# A nanobody against Rubrobacter PqqD, change by change

The starting design was a nanobody that sat with all three CDR loops against its target, PqqD, the pyrroloquinoline quinone biosynthesis peptide chaperone from Rubrobacter.

Target: MDVQVLSTSRPRLARQARTQWDPVREKRVLLSPEGVLILNETGARIIELCDGERTVGEIVERLRERYERVVEEEVCDFIARLAARRLVEVKDG

Starting nanobody: QVQLVESGGGLVQAGDSLTLSCAASGRTLNVNVIGWFRQHPGKEREFVASIFLDDGETYYADSVKGRFTISRDDVKNMVYLQMNSLKPEDTAVYYCAAADIIQDVTRPEEYDYWGQGTQVTVSS

A model of the two together, with the target as the first chain:
Amino acid sequence: MDVQVLSTSRPRLARQARTQWDPVREKRVLLSPEGVLILNETGARIIELCDGERTVGEIVERLRERYERVVEEEVCDFIARLAARRLVEVKDG
Amino acid sequence: QVQLVESGGGLVQAGDSLTLSCAASGRTLNVNVIGWFRQHPGKEREFVASIFLDDGETYYADSVKGRFTISRDDVKNMVYLQMNSLKPEDTAVYYCAAADIIQDVTRPEEYDYWGQGTQVTVSS
């Protein structure tokens, strides 16, 4: 069963995962029981906005304040990949 | 989707140089790293080199360090693999790959997007 992420979905970072800045690598990272995952700046920002309260649509609006050419489907796809890894939990609408 | 297209492969003699190119297009907002892998006949794919797109940090397999150079052109959305001092053991299909989320740049299973590959053949 594949995770589906919609504009109305309210993603939340899993309780066992957290983001931080890694000063040795000089990169944004996602810490989880499986290890340290390296992200680019936009991926890290998406995760920070996954608070279980914002819809994906609202996340996209926040990204568009700082980044050009944000496409909602890119954000949905990224969140779906995180959800498939159980790093993000997705609530229906 | 991210689309990756390799070019620049061919037949060369030992000691020659060759430059491979990887054109990345499509939905690249979250793409963090681009890497090159190669597959020798009858073997699994092995790591060659990678580059992080934000800061240009590079990593190389020991077998190619000092001979191969990975670089990027942000304007053209291109990543290059300059291969110098080629040896017959460099003969392989070379693949460009991209990942949003990465723990270990050397693991092919962590890359989400792959090109179709380009053949490099180095004769002695």

Residues are numbered sequentially along each chain, not by an antibody scheme. CDR1 lay across the target's Asn40 loop and neighbouring helices, and CDR2 brought acidic side chains to target Lys27. CDR3 paired its backbone with target Ile38 and reached the helix carrying Phe78 and Arg81.

All structures and binding effects here were computed, with none measured in a laboratory. Each mutant was compared with its parent, the best design up to that point.

## Leu29 to Arg and Phe52 to Arg

Binder Leu29, in CDR1, lay against target Thr42, Val70 and Glu74, while Phe52, in CDR2, rested on target Lys27 and Ile38. With arginine at both, the mutant was predicted to perform far worse than the parent. It could not be placed reliably, perhaps because charges had replaced two hydrophobic contacts, one beside a lysine.

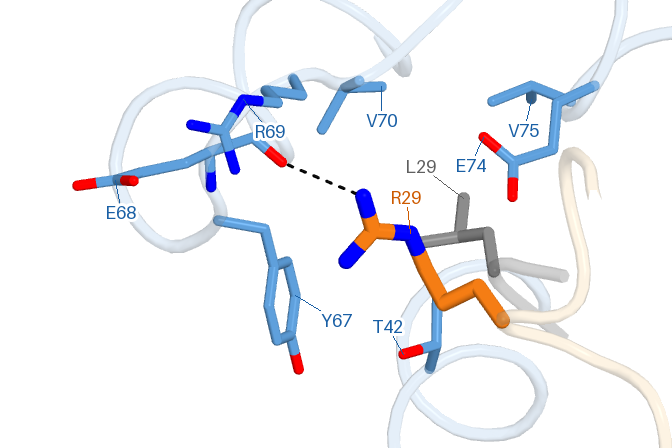
Binder Leu29 to Arg near target Thr42, Val70 and Glu74, with the old side chain gray, the new one orange and target residues blue. The close-ups each come from a single predicted structure, whose polar contacts are dashed; some don't hold up in repeat predictions, and the text doesn't count them.

## Val31 to Leu

Binder Val31, in CDR1, met target Asn40 only through a backbone hydrogen bond. With leucine there, predicted binding rose, and this became the parent. Leu31 made the same bond, while binder Leu29 gained target Tyr67 and lost its backbone bond to Thr42. The benefit was probably indirect, through the loop's conformation.

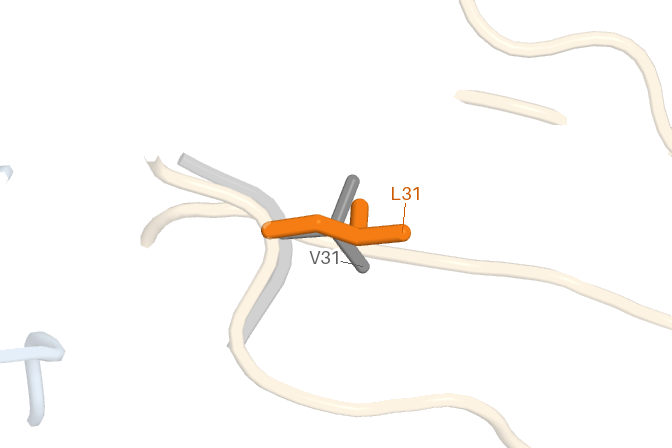
Binder Val31 to Leu, with no target residue close enough to draw.

## Asn30 to Phe

Binder Asn30, in CDR1, touched target Phe78 and bonded through its backbone to Asn40. Grafting in phenylalanine left the modelled grip about the same, so the parent stayed. The ring reached target Thr42, Gly43, Ile46, Glu74 and Val75, but losses elsewhere, including binder Leu29 against target Tyr67, may have offset that.

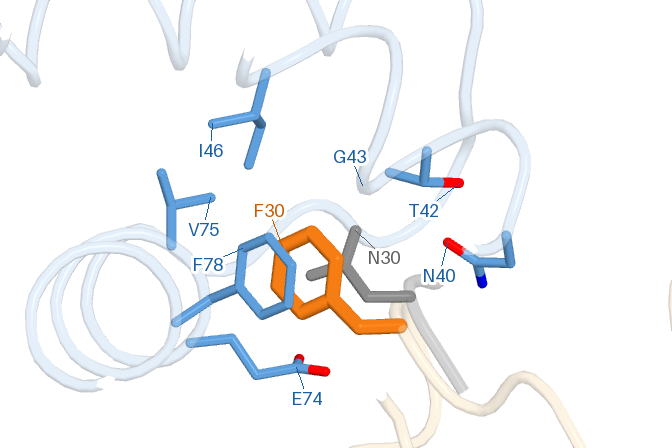
Binder Asn30 to Phe among target Thr42, Ile46, Val75 and Phe78.

## Asn32 to Tyr

Binder Asn32, in CDR1, hydrogen-bonded to the backbone of target Ile38 and lay against Leu39 and Asn40. With tyrosine, the interface was predicted to bind far worse. The nanobody shifted and Tyr32 only grazed target Asn40 and Arg81, suggesting that the ring was too large for the site.

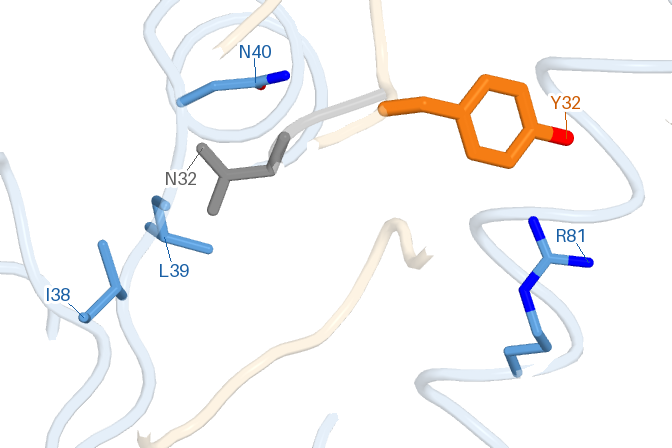
Binder Asn32 to Tyr near target Ile38, Leu39, Asn40 and Arg81.

## Asn30 to Phe and Gln103 to Phe

Binder Asn30 touched target Phe78, and Gln103, in CDR3, touched target Leu37. Introduced together, the phenylalanines produced a large predicted loss. Phe30 sat as before and Phe103 spread along target Glu34 to Leu37, but binder Phe52 and Glu57 lost target Lys27. Since Phe30 alone had been neutral, suspicion fell on Phe103 or the combination.

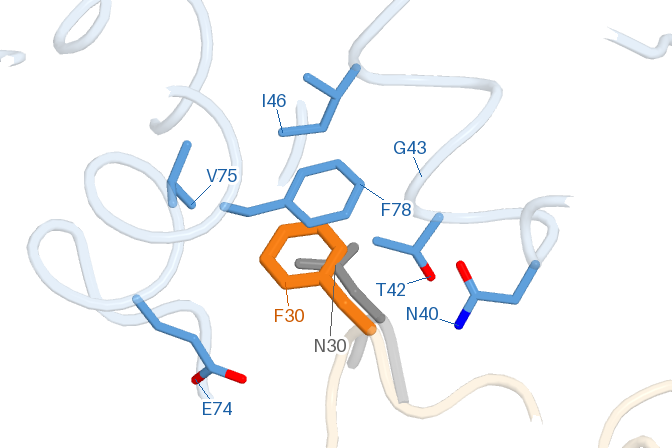
Binder Asn30 to Phe beside target Thr42, Ile46 and Phe78.

## Ile101 to Phe and Gln103 to Phe

Binder Ile101, in CDR3, sat among target Leu37, Leu39, Phe78 and Leu82, with Gln103 also against Leu37. With both changed to phenylalanine, the hold was expected to loosen greatly. No reliable placement emerged, so the contacts could not explain the loss.

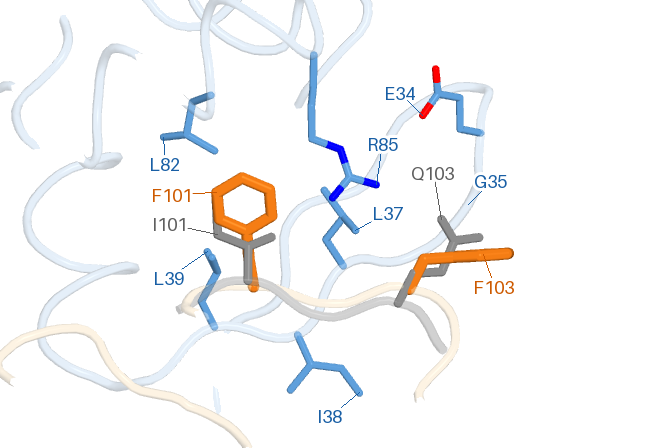
Binder Ile101 to Phe and Gln103 to Phe near target Gly35, Leu37, Leu39 and Leu82.

## Arg27 to Glu and Phe52 to Trp

Binder Arg27, in CDR1, had no lasting contact in this parent, whereas Phe52 lay on target Lys27 and Ile38. The glutamate and tryptophan mutant performed far worse in the prediction, and its position was uncertain. Glutamate may have been repelled by target Glu73 and Glu74, or tryptophan may have been too bulky.

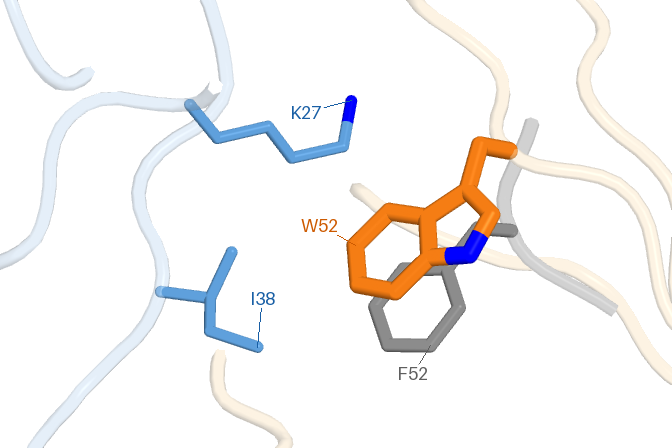
Binder Phe52 to Trp beside target Lys27 and Ile38.

## Gly26 to Leu

Binder Gly26, in CDR1, only brushed target Glu74. Given leucine, computed binding stayed about level, and the parent was kept. Leu26 found no consistent partner, as might be expected at the rim of an interface.

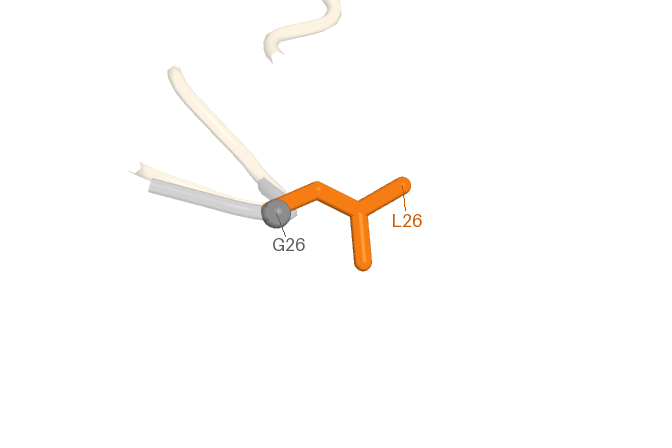
Binder Gly26 to Leu, with no target residue near enough to show.

## Thr28 to Lys

Binder Thr28, in CDR1, rested against target Glu74. Putting lysine there loosened the predicted grip. Lys28 still touched Glu74 but formed no salt bridge and came close to target Arg81, so repulsion between like charges was a plausible cause.

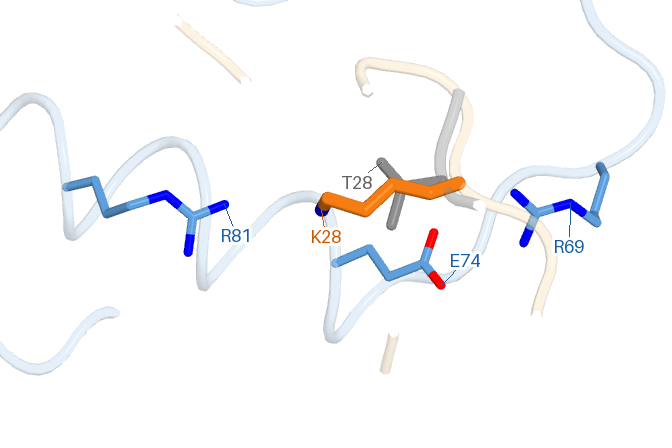
Binder Thr28 to Lys near target Arg69, Glu74 and Arg81.

## Asn30 to Asp and Phe52 to Ile

Binder Asn30 touched target Phe78, and Phe52 covered target Lys27 and Ile38. With aspartate and isoleucine, respectively, the interface was computed to bind far worse. No dependable arrangement was found. Either burying a charge near Phe78 or removing the ring at binder position 52 could have been responsible.

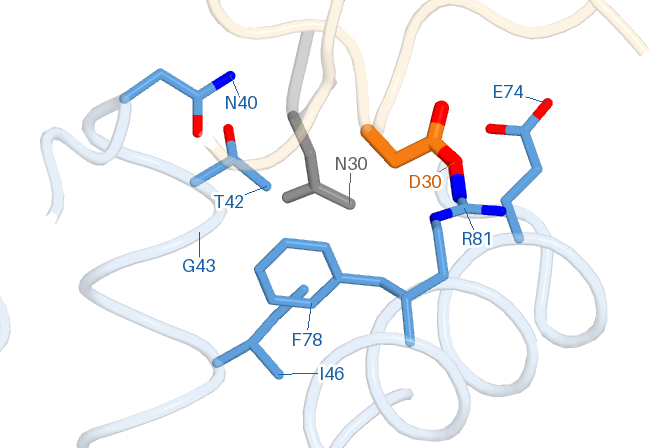
Binder Asn30 to Asp near target Asn40, Thr42, Glu74 and Phe78.

## Asn32 to Thr and Tyr113 to Glu

Binder Asn32 hydrogen-bonded to the target's Ile38 backbone, and Tyr113, in CDR3, to target Arg81. Threonine and glutamate together produced a predicted gain, and both were carried forward. Thr32 nestled against target Ile38 and Leu39 and bonded to the Asn40 backbone, while Glu113 formed a salt bridge with Arg81. Binder Arg27 also regained a salt bridge to target Glu73. Either change could have supplied the gain.

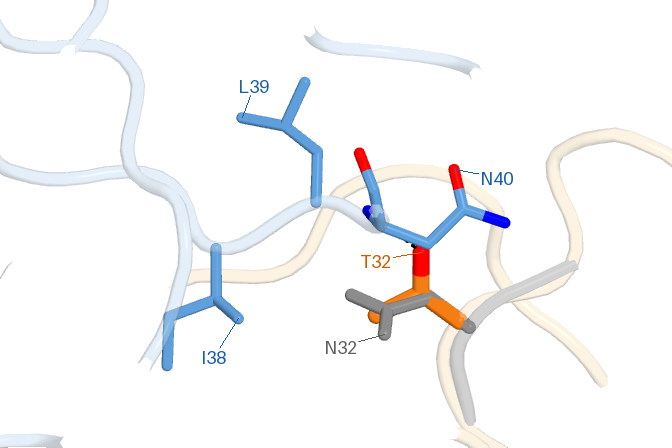
Binder Asn32 to Thr against target Ile38, Leu39 and Asn40.

## Gln103 to Phe

Binder Gln103 now only skimmed target Glu34 to Leu37. With phenylalanine as the sole change, the hold was predicted to loosen sharply, and the nanobody could not be positioned with confidence. This suggested that a ring was poorly tolerated here, and that it had contributed to both earlier losses involving Phe103.

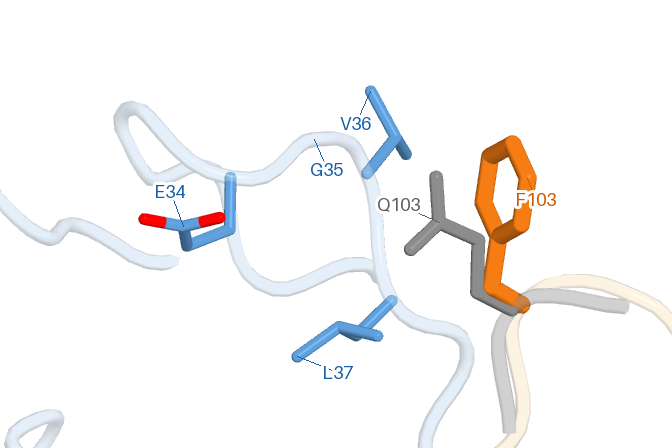
Binder Gln103 to Phe beside target Glu34, Gly35, Val36 and Leu37.

## Thr32 to Ala and Glu57 to Asp

Binder Thr32 lay on target Ile38 and Leu39 and bonded to the Asn40 backbone, while Glu57, in CDR2, paired with target Lys27. The alanine and aspartate mutant was predicted to perform far worse than the parent. Asp57 kept the salt bridge, but Ala32 retained only Leu39, and binder Arg27 lost its salt bridges. The missing threonine hydroxyl was a likely factor, though it was not tested alone.

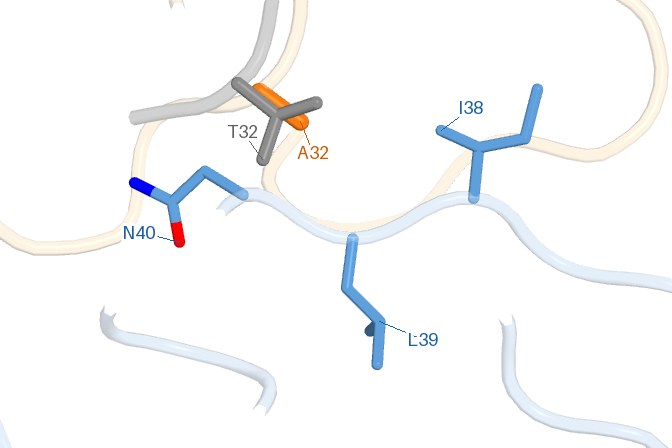
Binder Thr32 to Ala near target Ile38, Leu39 and Asn40.

## Arg27 to Asn and Leu29 to Ala

Binder Arg27 formed salt bridges with target Glu73 and Asp77, and Leu29 lay against target Thr42, Val70 and Glu74. Given asparagine and alanine, predicted binding dropped. Asn27 touched only Glu74, and Ala29 kept just a backbone bond to target Asn40. Lost charge pairing and lost hydrophobic contact could both have mattered.

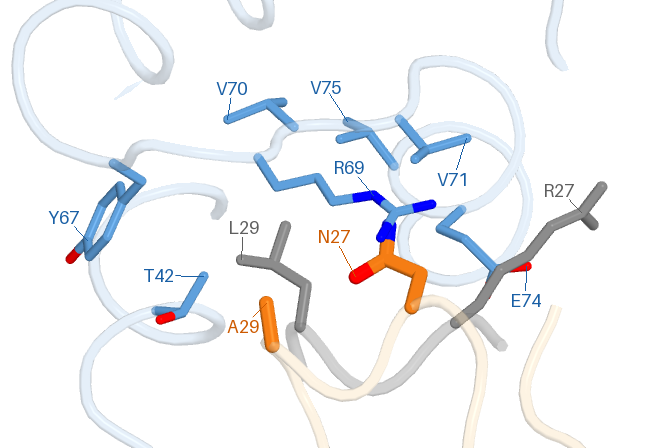
Binder Arg27 to Asn and Leu29 to Ala near target Thr42, Val70, Val71 and Glu74.

## Arg27 to Tyr and Ile101 to Phe

Binder Arg27 paired with target Glu73 and Asp77, while Ile101 now touched only target Phe78 and Arg85. Grafting in tyrosine and phenylalanine improved the modelled grip, making this the parent. Tyr27 gave up the salt bridges and lay on target Val71 and Glu74. Phe101 reached target Leu37, Phe78, Arg81, Leu82 and Arg85, plausibly filling that hydrophobic patch better, although neither change was isolated.

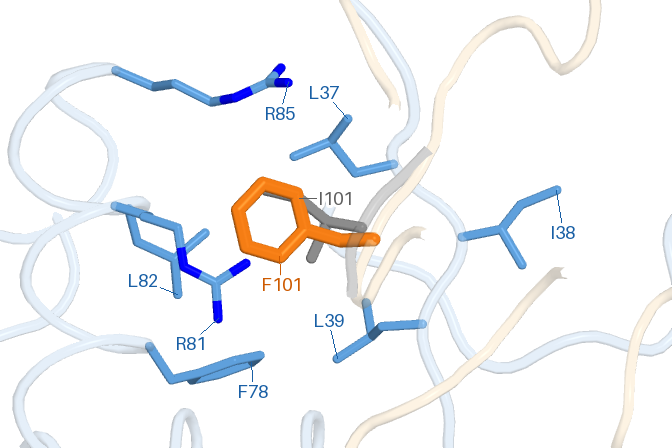
Binder Ile101 to Phe among target Leu37, Phe78, Arg81, Leu82 and Arg85.

## Thr32 to Leu and Phe101 to Asp

Binder Thr32 bonded to the target's Asn40 backbone, and Phe101 occupied the patch around target Phe78 and Leu82. With leucine and aspartate, the interface was predicted to bind far worse. Leu32 kept its neighbours but lost the hydrogen bond. Asp101 gained salt bridges to target Arg81 and Arg85 but left Phe78 and Leu82, so charge pairing apparently could not repay the combined losses.

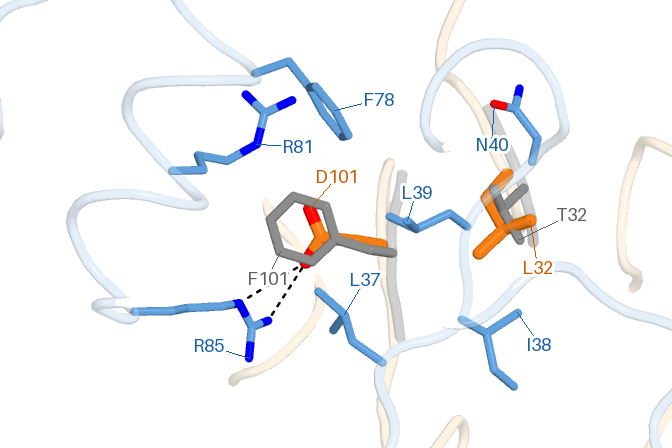
Binder Thr32 to Leu and Phe101 to Asp near target Leu37, Asn40, Phe78, Arg81 and Arg85.

## Leu29 to Gly and Phe52 to Ser

Binder Leu29 rested on target Thr42, Tyr67 and Val70, and Phe52 on target Lys27 and Ile38. Introducing glycine and serine produced a large computed loss. The nanobody moved, with Gly29 making only glancing contacts and Ser52 nothing lasting, probably because two hydrophobic anchors had gone at once.

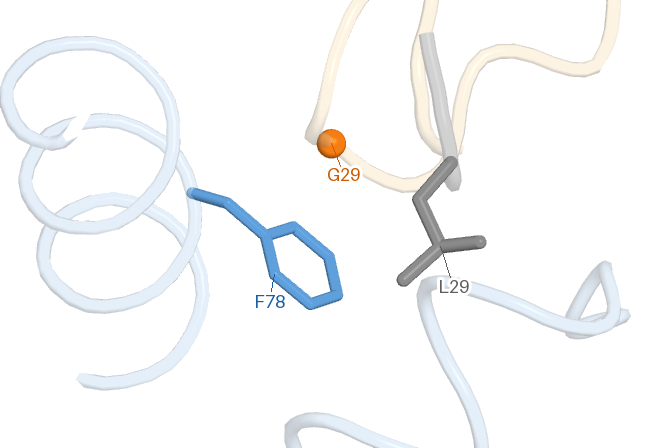
Binder Leu29 to Gly near target Phe78, with the old binder laid onto the new pose.

## The final design

The best design carried Val31 to Leu, Asn32 to Thr, Tyr113 to Glu, Arg27 to Tyr and Ile101 to Phe. It was predicted to bind far better than the start, with a confidently modelled interface.

Final nanobody: QVQLVESGGGLVQAGDSLTLSCAASGYTLNLTVIGWFRQHPGKEREFVASIFLDDGETYYADSVKGRFTISRDDVKNMVYLQMNSLKPEDTAVYYCAAADFIQDVTRPEEYDEWGQGTQVTVSS

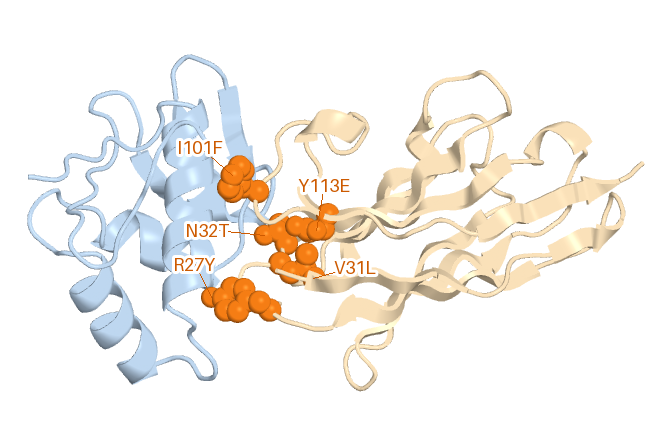
The final complex, with the target pale blue, the binder pale orange and side chains that differ from the start as orange spheres.

## What this target wants from a binder

The predictions favored hydrophobic anchors at binder positions 29, 52 and 101: leucine against target Thr42, Tyr67 and Val70, phenylalanine over Lys27 and Ile38, and phenylalanine beside Phe78 and Leu82. Binder Tyr27 added a ring against target Val71. These preferences were inferred from paired changes.

Along target Ile38 to Asn40, they favored a small hydrogen-bonding side chain at binder position 32, leucine at 31, and backbone bonds from positions 29, 31 and 102. Acidic residues suited the basic margins, with binder Asp54, Asp55 and Glu57 at target Lys27, and Asp100 and Asp112 at target Arg81. Binder Glu113 was retained, though its salt bridge was not evident in the final model.

The predictions disfavored tyrosine at binder position 32, phenylalanine at 103, lysine at 28, and mutants that shrank or charged the anchors. Extra bulk at 26 or 30 brought no predicted gain, even where it added contacts.